A nanobody against adenosylcobinamide kinase

The target is adenosylcobinamide kinase from Eubacteriales, an enzyme of coenzyme B12 biosynthesis. The sequence used may cover just one domain of the protein.

Target sequence: MIFITGGQAQGKTEFAYSFFQDKDIAAADGRCSGYGEALEAELILHLECYVLRLMQEGTDPAVFAGELIEKNGGAVVVADEIGCGIVPADAFAREYREKDGRVCQKIAAFSDEVYRVVCGLGSRIK

Starting nanobody: DVQLQASGGGSVQAGGSLRLSCVASQNVSTFSSVGWYRQVPGSQRERVALILGKHILYAGSVEGRFTISRDNAKNSIYLQMNNLKPEDSAVYYCRAAKGGPYWGQGTQVTVSS

Modelled complex:
């Protein structure tokens, strides 16, 4: 598994696609794609949105992270960093930051390579 | 539609070697990734080795002992398995990705002590 993280709009998606060398791939987007699609996709975008959707449905996002590791351990996974800056006052937003952080830690610990993208530049941090 | 045919499994004593082969029905250069997985009865499939563009990834338990390669001229994917251990006994599956996953039929590897 390759995990790619970084701030919003830093060029993570374009960096992630470069691993596939312009080949046709299946991508699952956490903003709109089903959870089952992520288990078979070559590229998983917006992991933080999958975490949000699972929380809203009352499902533990750590279970989904475990399924990704087990069933799709060769995927390239992209997540926006959401745990930076001022701590939110809203209880749900604080829980989201915590659960997303736990999911990202689990994915990064399993991953063979981890990258952080800043201004379109990917730096390997694992 | 991608078809994969895996072969080269068998029985070997611990410390021995095997080479698995997987022949694709299409040009392997068109795949976004190619790899080998294994499964013991009652467990989930485990990724053993993967080629993803320029990146080659191995499970920690096989690193330094197993080598994945491909031969585009023969539409083939290989897994060279050296210094085999009893815990390497499993059904081995080749996998390719091209807009989604395709799986080969399993080939049994049995390592006796």

The site spans helices, strands and loops, combining a hydrophobic patch (I2, F19 and F20) with acidic residues such as E40, E42, D112 and E113. The starting nanobody lays L52 and H55 of CDR2 on the patch, reaches target E40 and E42 with CDR3, and pairs framework R47 with target D112. Numbering runs sequentially along each chain and follows no antibody scheme.

All structures and binding outcomes here are predictions, with no measured affinities behind them. Each round introduces mutations into the parent sequence, meaning the best design so far, and compares the variant with it.

Round 1. F31W, S32E and Y58F are predicted to diminish binding sharply. In the parent, S32 hydrogen-bonds to target E42, while F31 and Y58 only graze target K23 and D112. The variant cannot be placed reliably on the target. A glutamate at position 32 would face another carboxylate, so repulsion is a plausible cause, though the three mutations cannot be separated.

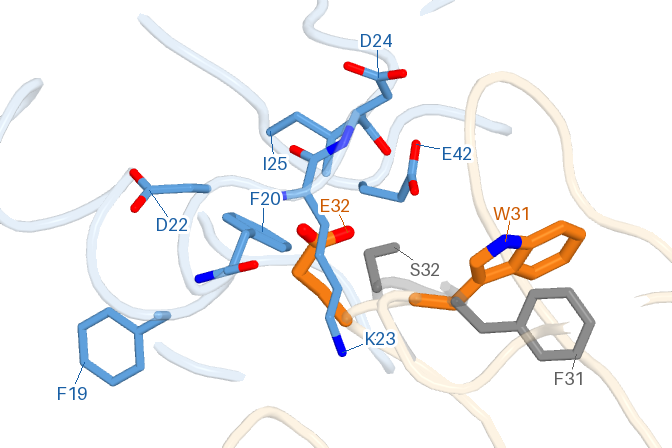
S32E and F31W, overlaid on the parent pose near target F20, K23 and E42, with old side chains gray, new ones orange and target residues blue. These views use one predicted model apiece and draw its polar contacts as dashes; some don't hold up in repeat predictions, and the text doesn't count them.

Round 2. G100D leaves predicted binding about level. The backbone of G100 hydrogen-bonds to target E42, whereas the aspartate merely brushes target F110 in a different pose. Because the nanobody has moved, the tie does not show that the original arrangement tolerates an acid here. The parent stays.

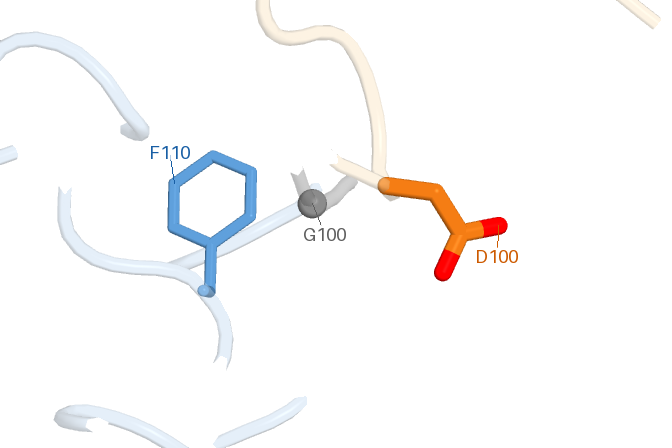
G100D near target F110, with the old binder overlaid on the new pose.

Round 3. G99Y comes out far behind in the prediction. The parent's glycine forms a backbone hydrogen bond to target E42, and with tyrosine no dependable binding mode emerges. This lone mutation suggests that a rigid aromatic ring is poorly accommodated beside target D24 and E42.

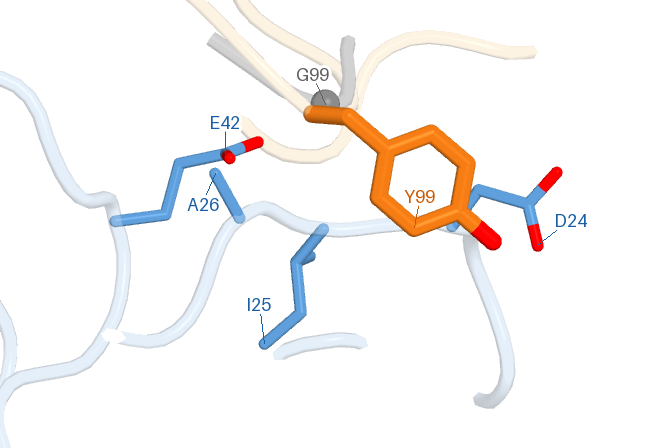
G99Y, overlaid on the parent pose beside target D24, I25, A26 and E42.

Round 4. With S32F and P101R, predicted binding is much weaker. The pair replaces the hydroxyl that bonds to target E42 and the proline that rests against target E40, and the variant's placement becomes uncertain. Phenylalanine cannot supply the serine's hydrogen bond, and arginine may loosen CDR3. Either could account for the loss.

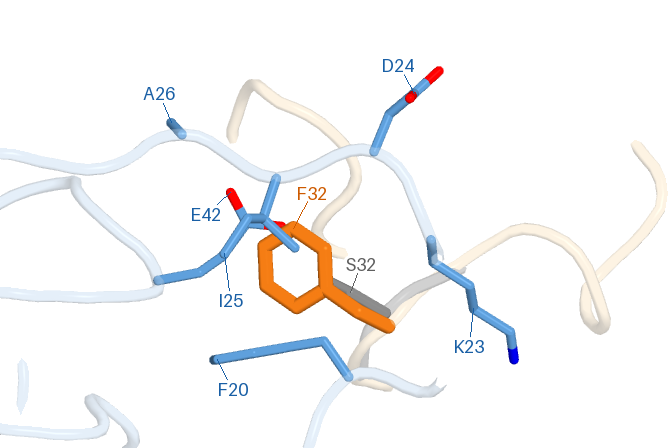
S32F, overlaid on the parent pose among target F20, K23, I25 and E42.

Round 5. S32Y, L50G and A97P put the design far behind in the prediction. The original residues all touch the target, S32 and A97 at E42 and L50 at G74, but the variant has no convincing docked structure. Tyrosine may crowd the serine's space, glycine removes a hydrophobic side chain, and proline constrains the start of CDR3. The starting design remains the parent.

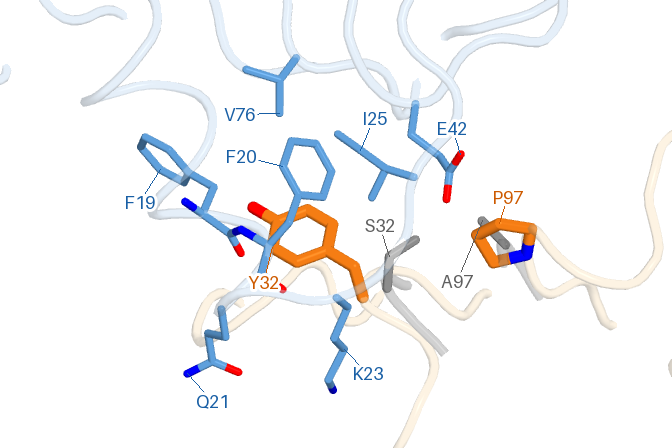
S32Y and A97P, overlaid on the parent pose near target F20, I25 and E42.

Round 6. S29Q, T30N and G99R are predicted to boost binding. R99 keeps the backbone hydrogen bond to target E42, lies against target D24 and I25, forms a salt bridge with D24, and hydrogen-bonds to the I25 backbone. Elsewhere, binder S32 gains contact with target F20, and binder L57 with target I2. The CDR1 mutations add little that is visible: position 29 trades a backbone hydrogen bond to target K23 for a glancing contact with Q21, and position 30 loses its faint touch on K23. A flexible cation suits this acidic loop, making arginine the likeliest contributor, although it is not tested alone. All three mutations are carried forward.

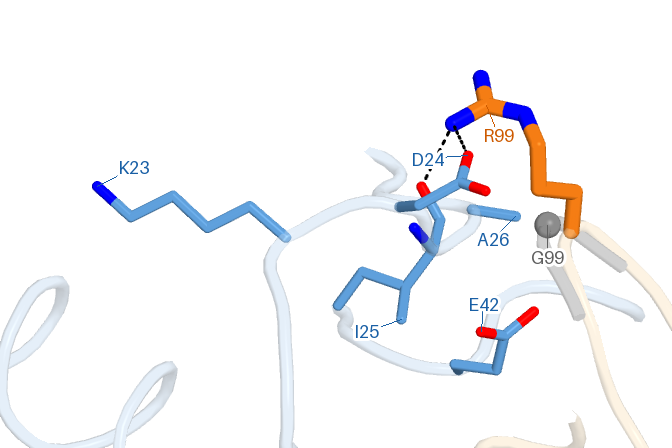
G99R beside target D24, I25, A26 and E42.

Round 7. Predicted binding is weaker with P101K. Lysine preserves the proline's contact with target E40 and adds a salt bridge to it, but binder A97 no longer rests on target E42, and binder G100 loses its backbone hydrogen bond to that residue. Proline probably holds CDR3 in a useful shape, which appears to be worth more than an added ion pair. P101 is retained.

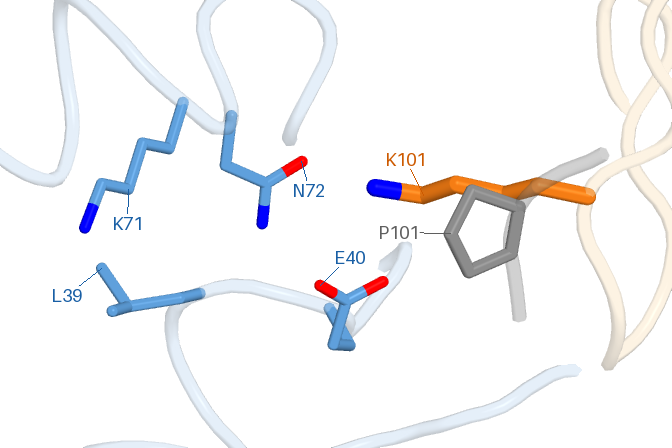
P101K near target L39, E40, K71 and N72.

Round 8. L50Y and A97Y come out far behind in the prediction. Leucine and alanine sit against target G74 and E42, respectively, and with two tyrosines the complex cannot be modelled with any assurance. One or both positions may lack room for a ring.

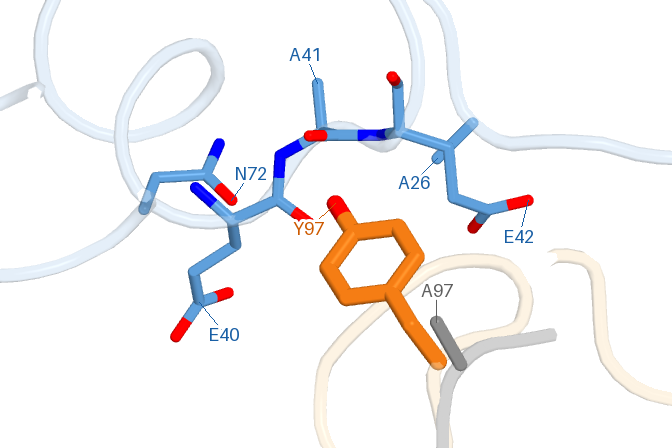
A97Y, overlaid on the parent pose near target E40, A41, E42 and N72.

Round 9. Y58D makes predicted binding stronger. Tyrosine and aspartate alike make only marginal contact with target D112, and adding an acid near another acid is no obvious advantage. The differences lie elsewhere: binder R47 gains a hydrogen bond to the backbone of target G73, and binder H55 takes over from L57 in lying against target E113. CDR2 may settle differently, but the contacts at position 58 do not explain the gain. The variant becomes the parent sequence.

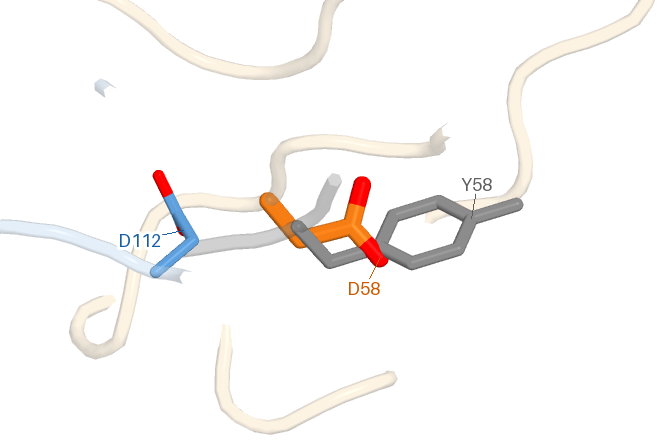
Y58D next to target D112.

Round 10. R95Q, R99T and P101Y are predicted to diminish binding. Y101 spreads across target E40, A41, E42 and N72, hydrogen-bonding to N72 and the A41 backbone, and binder L57 picks up target M1. However, Q95 loses the arginine's light contact with target N72. T99 offers just a hydrogen bond to the backbone of target D24, giving up the salt bridge, the packing and the bond to E42. Binder K98 also loses its links to target D22 and D24, and binder S32 leaves target F20. The weakened hold on the acidic loop seems to outweigh the tyrosine's new contacts, and the parent stays.

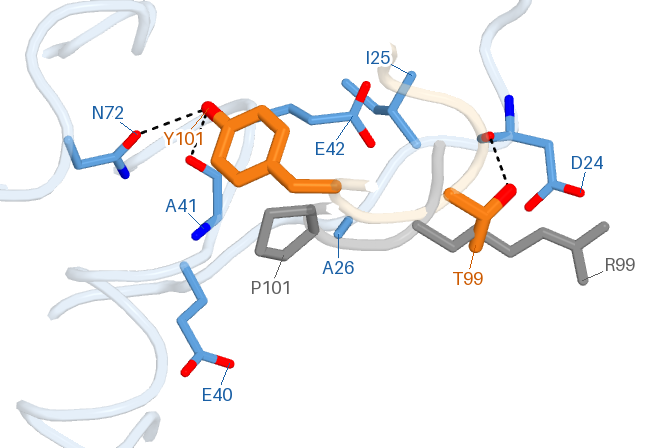
P101Y and R99T near target D24, I25, E40, A41, E42 and N72.

Round 11. L52Y alone leaves predicted binding far weaker. Leucine nestles against target I2 and F20, whereas the tyrosine variant finds no well-defined position on the target. The hydrophobic patch apparently suits a compact aliphatic side chain better than a longer ring with a polar tip.

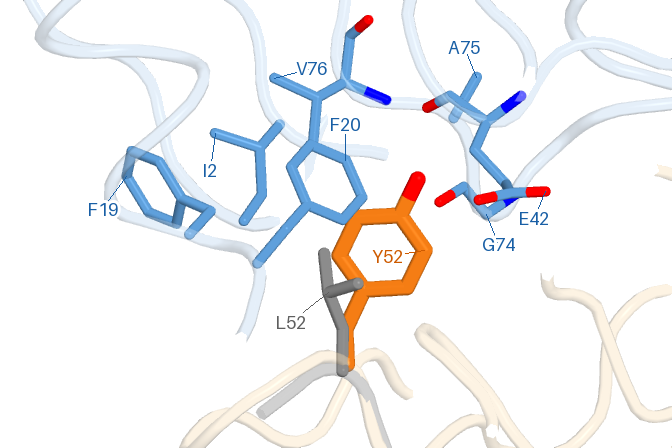
L52Y, overlaid on the parent pose among target I2, F19, F20 and V76.

Round 12. V34M and K54E come out ahead in the prediction. Neither position makes lasting contact with the target, before or after mutation. Around them, binder S32 gains packing against target E42, Y37 hydrogen-bonds to the backbone of target G73, and R47 meets target F110, while binder K98 loses its packing against target D24. The effect is presumably indirect, perhaps through the support of the binding loops, and cannot be assigned to either mutation. Both enter the parent sequence.

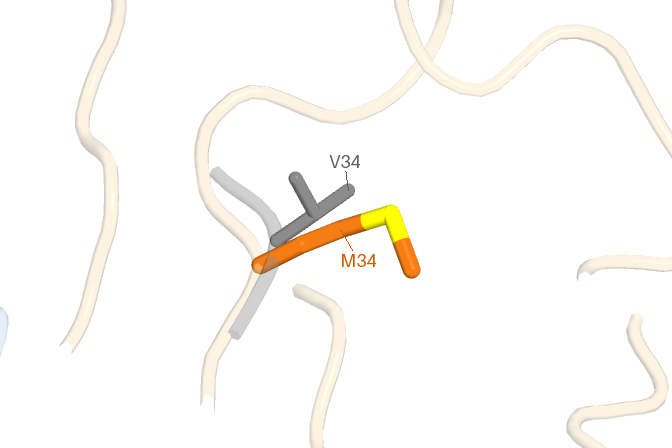
V34M, with no target residue close enough to be drawn.

Round 13. Predicted binding falls steeply with L57W and R99M. In the parent, L57 fits against target I2, G74 and D112, while R99 holds target D24, I25 and E42. The variant yields no trustworthy complex. Tryptophan may be too large for the leucine's place, and methionine, though long and flexible, cannot form the salt bridge to D24.

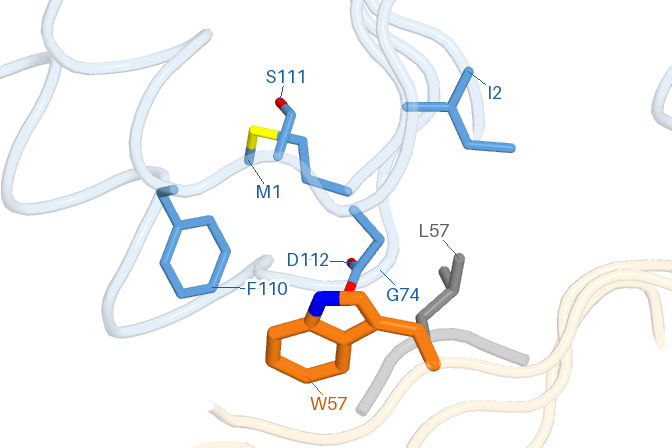
L57W, overlaid on the parent pose near target M1, I2, G74 and D112.

Round 14. K98R makes little difference to predicted binding. The lysine's salt bridge to target D22 gives way to slight contacts with target D24 and E42. Binder Q29 and F31 gain backbone hydrogen bonds to target K23, and R99 gains one to target D24, but binder S32 loses hold of target E42 and L52 of target I2. The gains and losses seem to cancel, and lysine is kept.

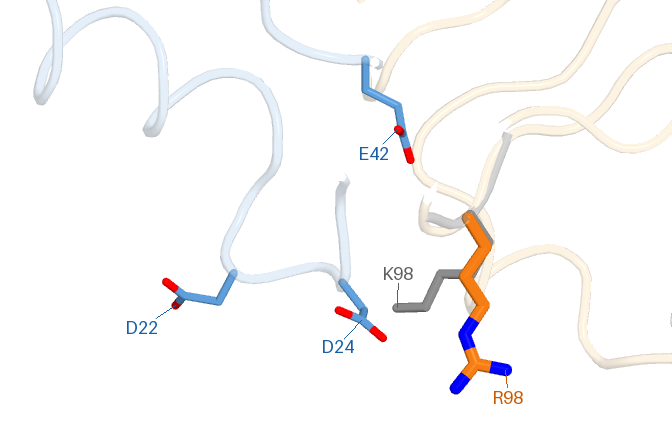
K98R near target D22, D24 and E42.

Round 15. L52F and A97G are predicted to diminish binding greatly. The contacts at stake are those of L52 with target I2 and F20 and of A97 with target E42, and the variant's binding mode is unresolved. Phenylalanine echoes the tyrosine result, suggesting that shape matters at position 52 even without a hydroxyl. Removing the methyl group at position 97 could also be responsible.

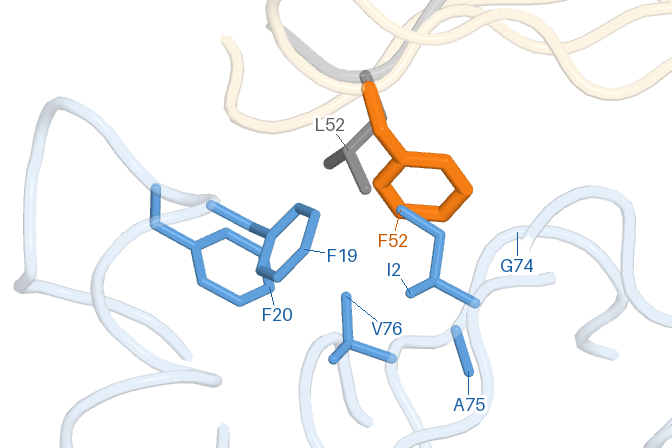
L52F, overlaid on the parent pose near target I2, F19, F20 and V76.

Round 16. S32L, L52K and H55F finish far behind in the prediction. These three binder positions together cover target I2, F19 and F20, with S32 hydrogen-bonding to target E42 and H55 to target E113. No credible pose survives their replacement. Leucine and phenylalanine cannot make those side-chain bonds, and lysine would bring a charge onto the hydrophobic patch, so each is a possible cause.

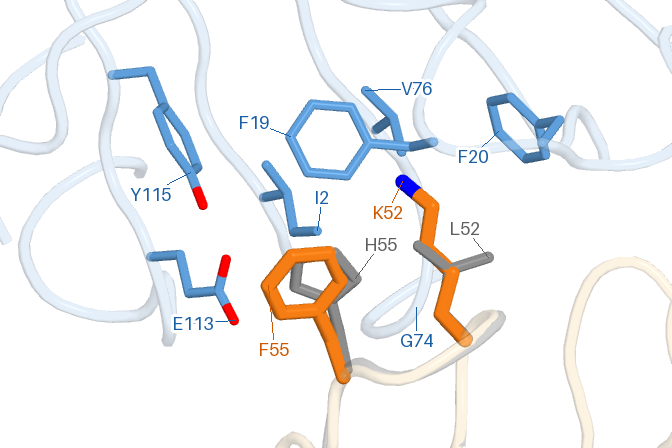
L52K and H55F, overlaid on the parent pose near target I2, F19, F20 and E113.

The best design overall comes from round 12 and carries S29Q, T30N, V34M, K54E, Y58D and G99R. Its predicted binding is far stronger than that of the starting nanobody, and its interface is modelled with confidence.

Final nanobody: DVQLQASGGGSVQAGGSLRLSCVASQNVQNFSSMGWYRQVPGSQRERVALILGEHILDAGSVEGRFTISRDNAKNSIYLQMNNLKPEDSAVYYCRAAKRGPYWGQGTQVTVSS

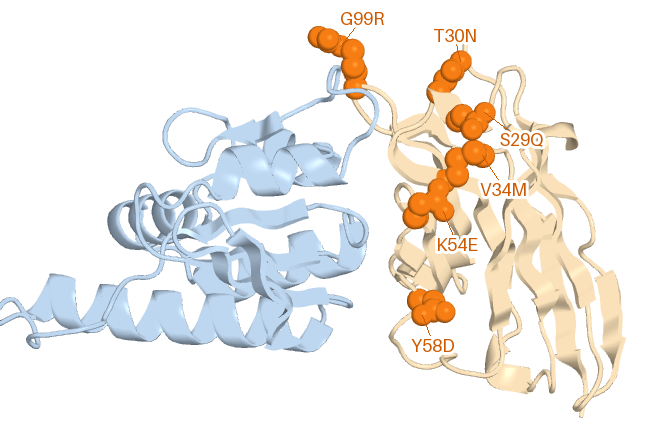
The final complex, with the target pale blue, the binder pale orange and the side chains that differ from the start shown as orange spheres.

For this target, the predictions favor a close fit over the hydrophobic patch, surrounded by polar partners for the acids. Binder L52 and L57 supply aliphatic packing against target I2, with L52 also covering F20. Histidine at binder position 55 touches the patch while hydrogen-bonding to target E113, and a small serine at 32 does likewise with target E42. In CDR3, the favored residues are cations at 98 and 99, where lysine and arginine pair with target D22 and D24, together with a compact A97 against target E42 and P101 against target E40.

On the other flank, framework Y37 and R47 bond to the backbone of target G73, R47 pairs with target D112, and binder R95 bonds to target N72. Binder D58 and A59 hold target D112 through their backbones, although D58 also brings a like charge close to it.

The predictions most clearly disfavor tyrosine at binder position 52 or 99 and lysine at 101, each tested alone. Every variant that replaces S32, L50, H55, L57, A97 or R99 also falls behind, though always with other mutations present. Added bulk or an extra salt bridge is best avoided where it would disturb the existing fit.